A phenylalanine sits near the middle of this helical site on FAD assembly factor SdhE from Alphaproteobacteria, with hydrophobic side chains to one side and a mostly charged rim to the other. The binder is an 82-residue helical minibinder. All structures here are models, and every effect on binding is a computed estimate that has not been tested experimentally.

Target sequence: MYIINNIGFFMKNEFQNKLIYRSWHRGTKELDLILGNFIENNISSMKEEEIKLYEELLASEDPEIYNWIVKLENSPNKSLDILIKKIRSYLQSNNIDVLN

Starting binder: SELREILEKFKKILEEYKKSGISPELARELIKLAERFFDAVGAPEEMKELIGKFEIYFIRLKDEELFLKILKALIEAVEKAQ

Structure prediction before any mutation:
């Protein structure tokens, strides 16, 4: 049981580190600040379904992500729109000024 | 003996990695063997889902550092489970 917990924590930590790294390394300051700040401070409280949606977001092209989050264009599906609104709400609540 | 067989197969994956580097076939073999290990020790289903998430990193992104970290951690885990 404790052996499974150790390898489980290790794998989860490595996966989360890769998500955080990809979020900070998009290639533009705006997207790095948007995605990096969000995921670093929210990943520990996100459900598996939300993490799967976040991975879908990261797989999208940078201009699409920017248009969805900053310009409020609709994304491909309703569930992704909900996550995008959560990202926007976090940025606004924490005075991360990339939306105006 | 099941765990001994699994350990020998993980070590063989490590040997093949050292000779030829990462490949889609080797990555899939690692994931399948990890799933077999988790079944053998009665691990929660979430563990199999979690190791599956690494597939994109191993195959598409060819993240050799991550592959080796996960492989070595699995070898250690099997050794401690025996």
């Amino acid at each position: 049981m404790y052996i499974i917990n150790n390898i489980g924590f290790f794998m989860k930590n490595e996966f989360q580190n890769k998500l955080i790294y990809r979020s900070w390394h998009r290639g533009t300051k705006e997207l790095d600040l948007i995605l990096g700040n969000f995921i670093e401070n929210n990943i520990s409280s996100m459900k598996e379904e939300e993490i799967k949606l976040y991975e879908e977001l990261l797989a999208s092209e940078d201009p699409e992500i920017y248009n969805w989050i900053v310009k409020l264009e609709n994304s491909p599906n309703k569930s992704l729109d909900i996550l995008i609104k959560k990202i926007r709400s976090y940025l606004q609540s924490n005075n991360i000024d990339v939306l105006n | 003996s099941e765990l001994r067989e699994i350990l020998e197969k993980f070590k063989k994956i490590l040997e093949e990695y050292k000779k030829s580097g990462i490949s889609p076939e080797l990555a899939r073999e690692l994931i399948k063997l990890a799933e077999r290990f988790f079944d053998a020790v009665g691990a929660p289903e979430e563990m199999k889902e979690l190791i599956g998430k690494f597939e994109i990193y191993f195959i598409r992104l060819k993240d050799e550092e991550l592959f080796l970290k996960i492989l070595k951690a699995l070898i250690e885990a099997v050794e401690k489970a025996q």

That phenylalanine is the target's Phe15, and the binder's third helix initially meets it with Lys53, Phe54 and Tyr57. The second and fourth helices reach toward the target's Ile3, Ile4, Phe10 and Met11. Each round mutates the best design so far, called the reference, and is compared with it.

For the binder carrying F54W and Y57Q in round 1, predicted association is strongly disfavored relative to the starting reference. Binder Phe54 lies against the target's Met11, Glu14 and Phe15, while binder Tyr57 covers Phe15, Lys18 and Arg22 and hydrogen-bonds to the arginine. The variant has no reliable modelled placement. Enlarging one ring while replacing the other with a polar chain may spoil the fit, but their effects cannot be separated here.

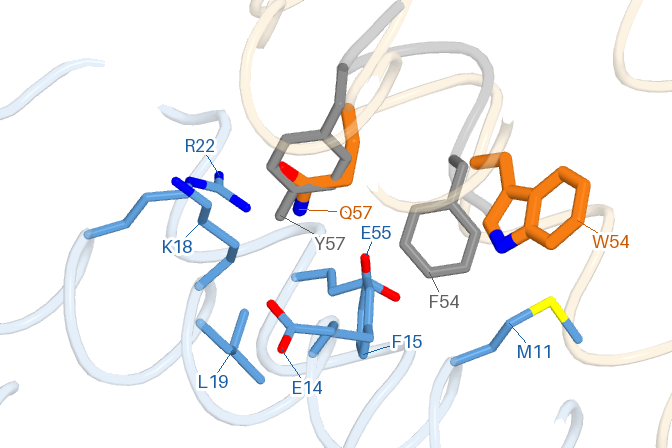
F54W and Y57Q near target Met11, Phe15 and Arg22, with old side chains gray, new ones orange and target residues blue. The close-ups each come from a single predicted structure, whose polar contacts are dashed; the text follows the consensus of the predictions, so the two can differ.

The K53L variant in round 2 is a keeper, predicted to bind better, and becomes the reference. Binder Lys53 touches the target's Phe15 and forms salt bridges with Glu48 and Glu55. Leucine gives up the bridges, keeps Phe15 and rests against Glu48 and Lys52. Nearby, binder Ile56 gains contact with target Glu55. Exposed salt bridges compete with water, so a nonpolar cover for the ring and the neighboring side-chain stems is plausibly worth more.

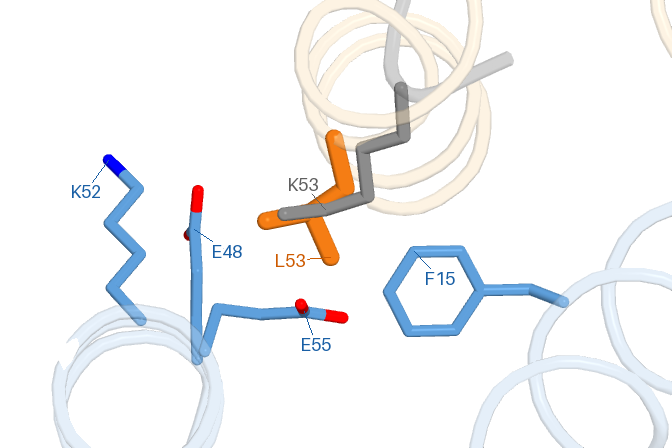
K53L with target Phe15, Glu48, Lys52 and Glu55.

In round 3, the computed effect of L50I on binding is neutral, and Leu50 stays. At this third-helix position, both isomers contact the target's Met11 and Lys12. The spot seems indifferent to where the chain branches, and a new salt bridge from binder Glu46 to Lys12 brings no net benefit.

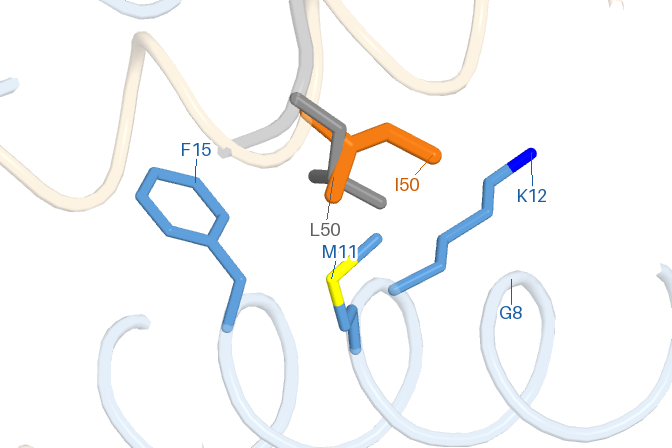
L50I with target Gly8, Met11, Lys12 and Phe15.

With L53Y in round 4, the binder is expected to hold the target about as well as the reference does. Tyrosine retains leucine's contacts with target Phe15, Glu48 and Lys52, reaches Glu55 and hydrogen-bonds to Glu48. There is evidently room for a ring, but the extra reach offers no advantage, so leucine remains.

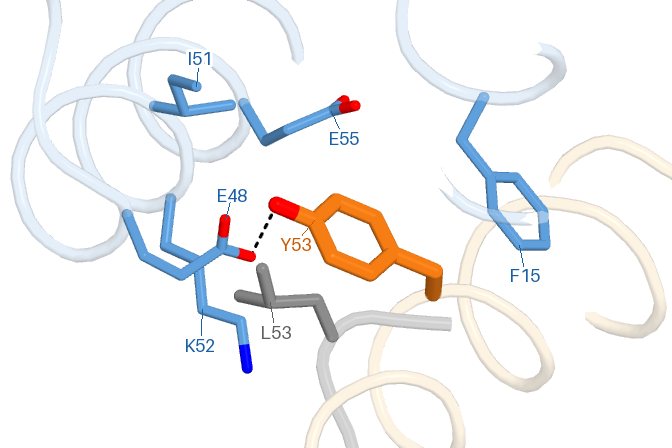
L53Y among target Phe15, Glu48, Lys52 and Glu55.

For the binder carrying F54W alone in round 5, predicted association is weaker than for the reference. Tryptophan meets the same target residues as phenylalanine, Met11 and Phe15, but binder Leu53 loses target Glu48 and binder Tyr57 loses a hydrogen bond to the backbone of target Leu19. The larger ring may fit less well, though similar losses need not be decisive. Phe54 is retained.

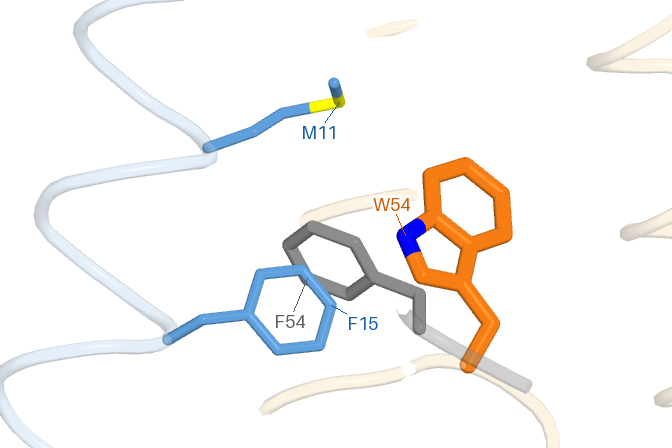
F54W against target Met11 and Phe15.

Round 6's A73G variant brings no predicted gain or loss and is set aside. Alanine on the binder's fourth helix rests against target Phe10, whereas glycine only grazes Phe10 and Ile7. That methyl group apparently contributes little.

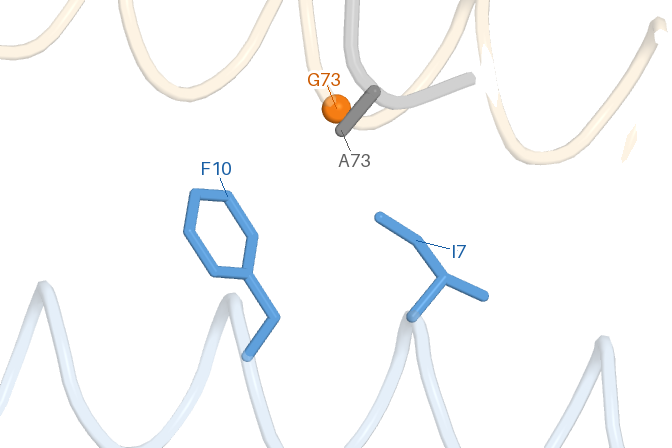
A73G beside target Ile7 and Phe10.

In round 7, the computed effect of Y57I with R60L is unfavorable, and neither is kept. Binder Tyr57 spans target Phe15, Lys18 and Arg22, with hydrogen bonds to Arg22, Glu55 and the Leu19 backbone; isoleucine retains only Phe15. One helical turn along, Arg60 and its leucine replacement both merely brush the target. The binder also shifts, and its Leu53 leaves target Glu48 and Lys52. Reduced coverage at position 57 is a possible cause, but the mutations are tested only together.

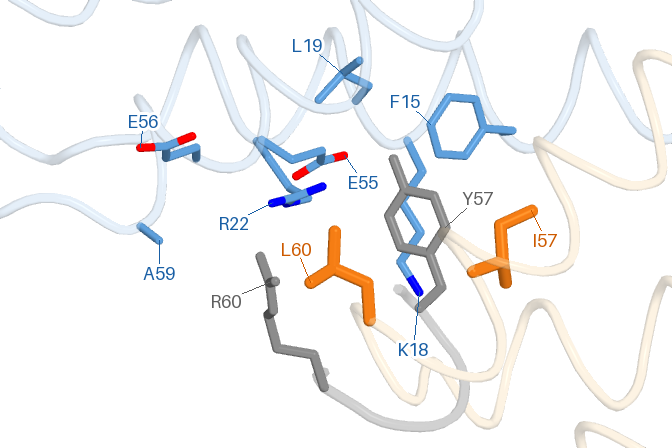
Y57I and R60L near target Phe15, Lys18, Arg22, Glu55 and Ala59.

With K80Y in round 8, modelled binding is about the same, so Lys80 stays. Near the end of the binder's fourth helix, lysine and tyrosine both lean on target Ile3. The lysine's hydrocarbon stem seems to serve as well as a ring at this edge.

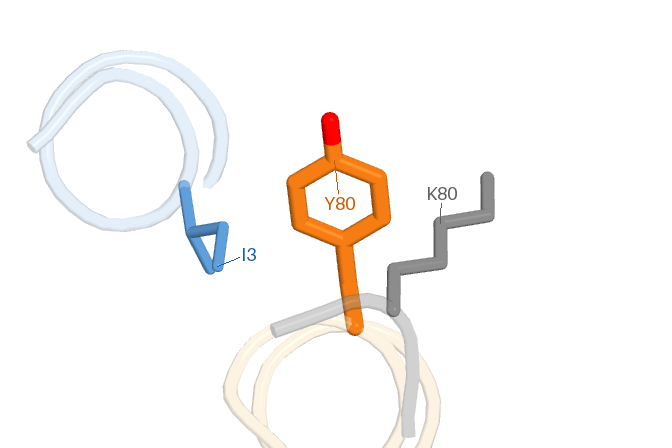
K80Y next to target Ile3.

For the binder carrying L53A in round 9, predicted association falls below that of the reference, and the mutation is discarded. Alanine still touches target Phe15 but cannot reach Glu48 or Lys52. Since leucine and tyrosine both reach them and outperform lysine and alanine, the position appears to need an uncharged side chain long enough to span the gap.

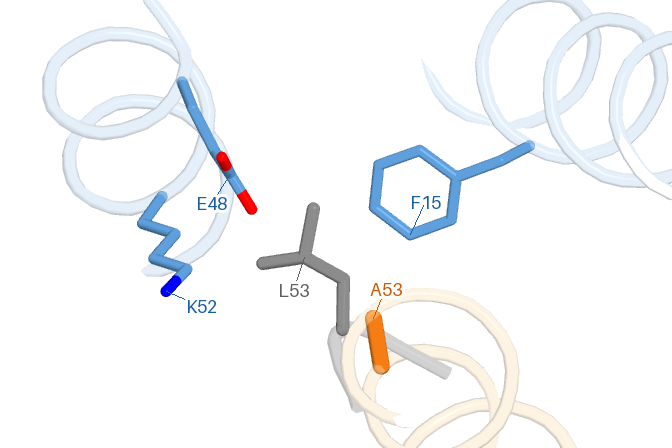
L53A with target Phe15, Glu48 and Lys52.

The K69V variant in round 10 is predicted to be level with the reference and is not adopted. Lys69, on the binder's fourth helix, forms a salt bridge with target Glu14; valine instead contacts Phe10. Either the bridge matters little or the new hydrophobic contact compensates for it.

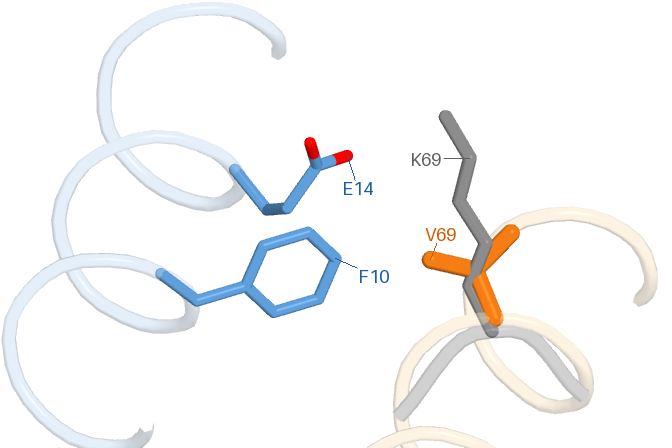
K69V with target Phe10 and Glu14.

In round 11, the computed effect of M47R with D63Y is strongly unfavorable, and both are rejected. Binder Met47, on the third helix, nestles against target Ile4, Ile7 and Gly8, while Asp63, in the loop after that helix, pairs with target Lys18. The variant cannot be placed on the target with confidence. Putting a charge into a nonpolar patch and removing a salt bridge are both plausible liabilities, and neither is isolated.

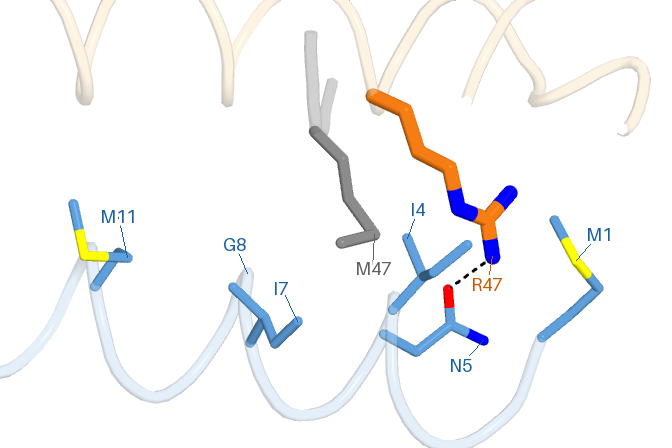
M47R near target Ile4, Ile7, Gly8 and Met11.

With L53I and L61G in round 12, the binder is expected to bind far worse, leaving the reference unchanged. Isoleucine at 53 keeps target Phe15 but, like alanine, misses Glu48 and Lys52. At the end of the binder's third helix, glycine loses Leu61's contact with target Arg22 and may also loosen the helix. Either loss could contribute.

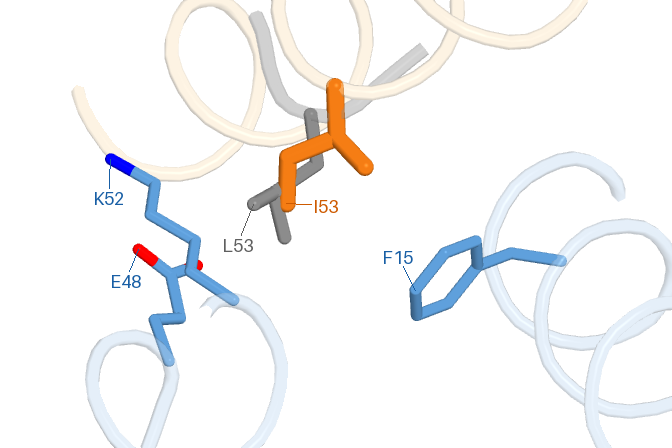
L53I with target Phe15, Glu48 and Lys52.

For the binder carrying L61W and D63W in round 13, predicted association is heavily disfavored, and the pair is dropped. These positions normally meet the target's Arg22 and Lys18, respectively, but the variant yields no trustworthy arrangement. Two bulky rings may crowd this basic rim, and Asp63's complementary charge is gone again. Their separate costs are unknown.

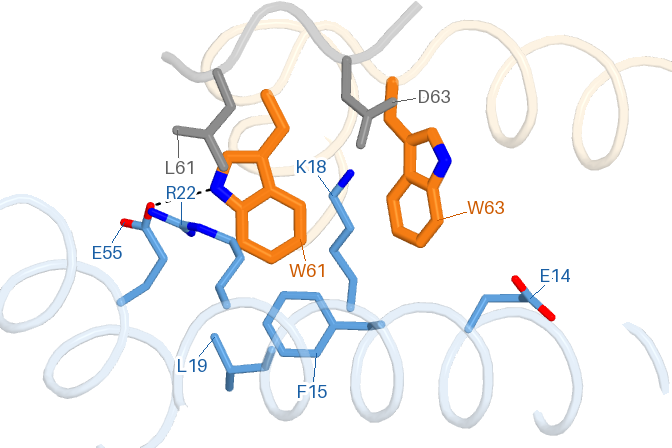
L61W and D63W near target Lys18, Leu19 and Arg22.

Round 14's F37W variant neither gains nor loses in predicted binding, so Phe37 stays. On the binder's second helix, phenylalanine only skims target Ile4, whereas tryptophan settles against Ile4 and Ile7. Meanwhile, binder Leu53 loses target Glu48 and Lys52, and binder Ile70 loses target Phe10. The added contact may simply be offset elsewhere.

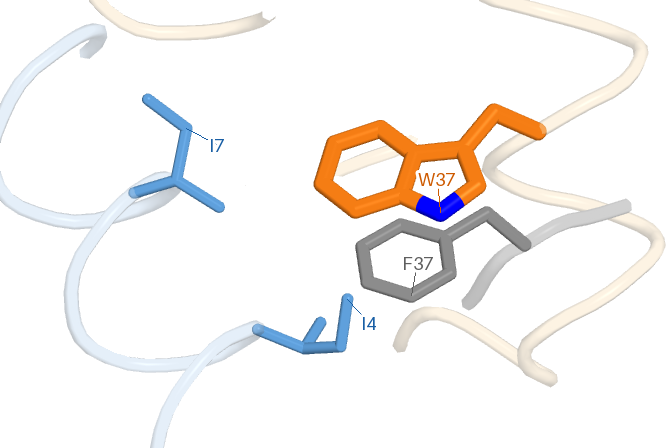
F37W beside target Ile4 and Ile7.

In round 15, the computed effect of Y57L with A81L is strongly favorable, and this variant becomes the reference. Binder Leu57 gives up tyrosine's hydrogen bonds and its contact with target Arg22, but keeps Phe15 and Lys18 and lies against Leu19. Near the binder's C terminus, Leu81 makes firm contact with target Ile3, which alanine hardly reaches. Binder Leu53 also gains target Ile51, and binder Arg60 and Leu61 gain target Ala59. The third helix may now seat more closely, with leucine covering ground that isoleucine at 57 misses. Neither mutation is tested alone, so the credit belongs to the pair.

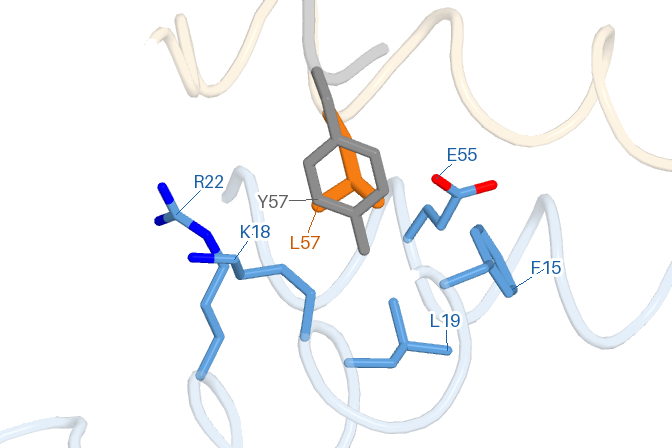
Y57L among target Phe15, Lys18, Leu19, Arg22 and Glu55.

With I56P in round 16, modelled binding is far worse than for the new reference, and Ile56 is retained. Isoleucine contacts target Glu55 and Glu56, while proline keeps only Glu55. The recently gained contacts of binder Leu53 with target Ile51 and binder Leu61 with target Ala59 disappear. Proline lacks the backbone hydrogen that helices depend on, so it probably distorts the third helix.

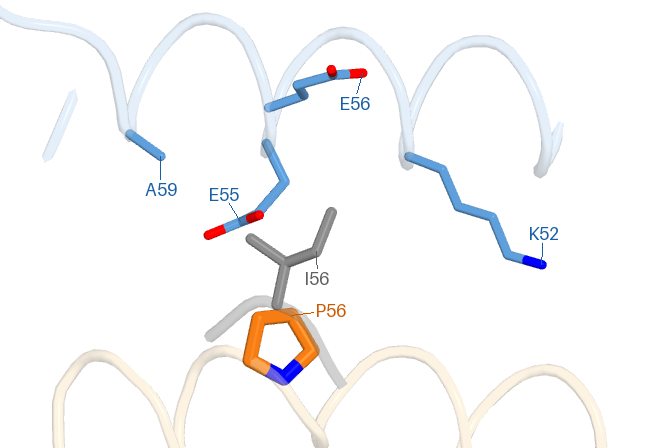
I56P near target Lys52, Glu55, Glu56 and Ala59.

For the binder carrying K80F in round 17, predicted association is much weaker than for the reference, so Lys80 remains. Phenylalanine touches target Ile3 just as lysine does, and binder Leu81 gains target Ile4, yet the distant third helix loses its contacts with target Ile51 and Ala59. Tyrosine is tolerated here in round 8, before Y57L and A81L, so the background may matter. The local contacts do not explain so large a drop.

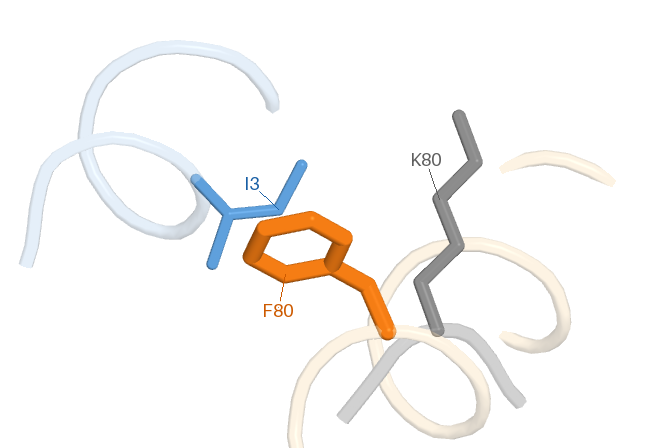
K80F next to target Ile3.

The best design overall is the round 15 reference, carrying K53L, Y57L and A81L. It has a confidently modelled interface and is predicted to bind far better than the starting binder.

Final binder: SELREILEKFKKILEEYKKSGISPELARELIKLAERFFDAVGAPEEMKELIGLFEILFIRLKDEELFLKILKALIEAVEKLQ

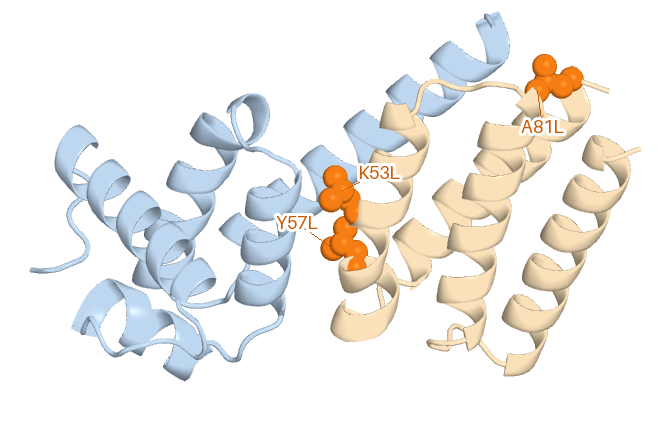
The final complex, with the target pale blue, the binder pale orange and the side chains that differ from the start as orange spheres.

The predictions favor an intact third helix that surrounds the target's Phe15 with hydrophobic side chains. Binder position 53 needs an uncharged residue that reaches target Glu48 and Lys52, with leucine or tyrosine serving equally. Position 54 prefers phenylalanine to tryptophan over target Met11, and position 50 accepts leucine or isoleucine. Leucine at 57, against target Phe15, Lys18 and Leu19, is favored together with leucine at 81, against target Ile3. The best model also keeps binder Met47 on the target's nonpolar patch, and binder Leu61 and Asp63 at target Arg22 and Lys18, although these three are only tested in paired mutations.

The models argue against proline at 56, alanine at 53 and, in the final background, phenylalanine at 80. More tentatively, they discourage charge at 47 and bulky rings at 61 and 63. The changes tried at binder positions 37, 69 and 73 make little difference, and extra hydrogen bonds or salt bridges do not reliably improve predicted binding. What this target appears to want most is well-fitted nonpolar coverage around Phe15.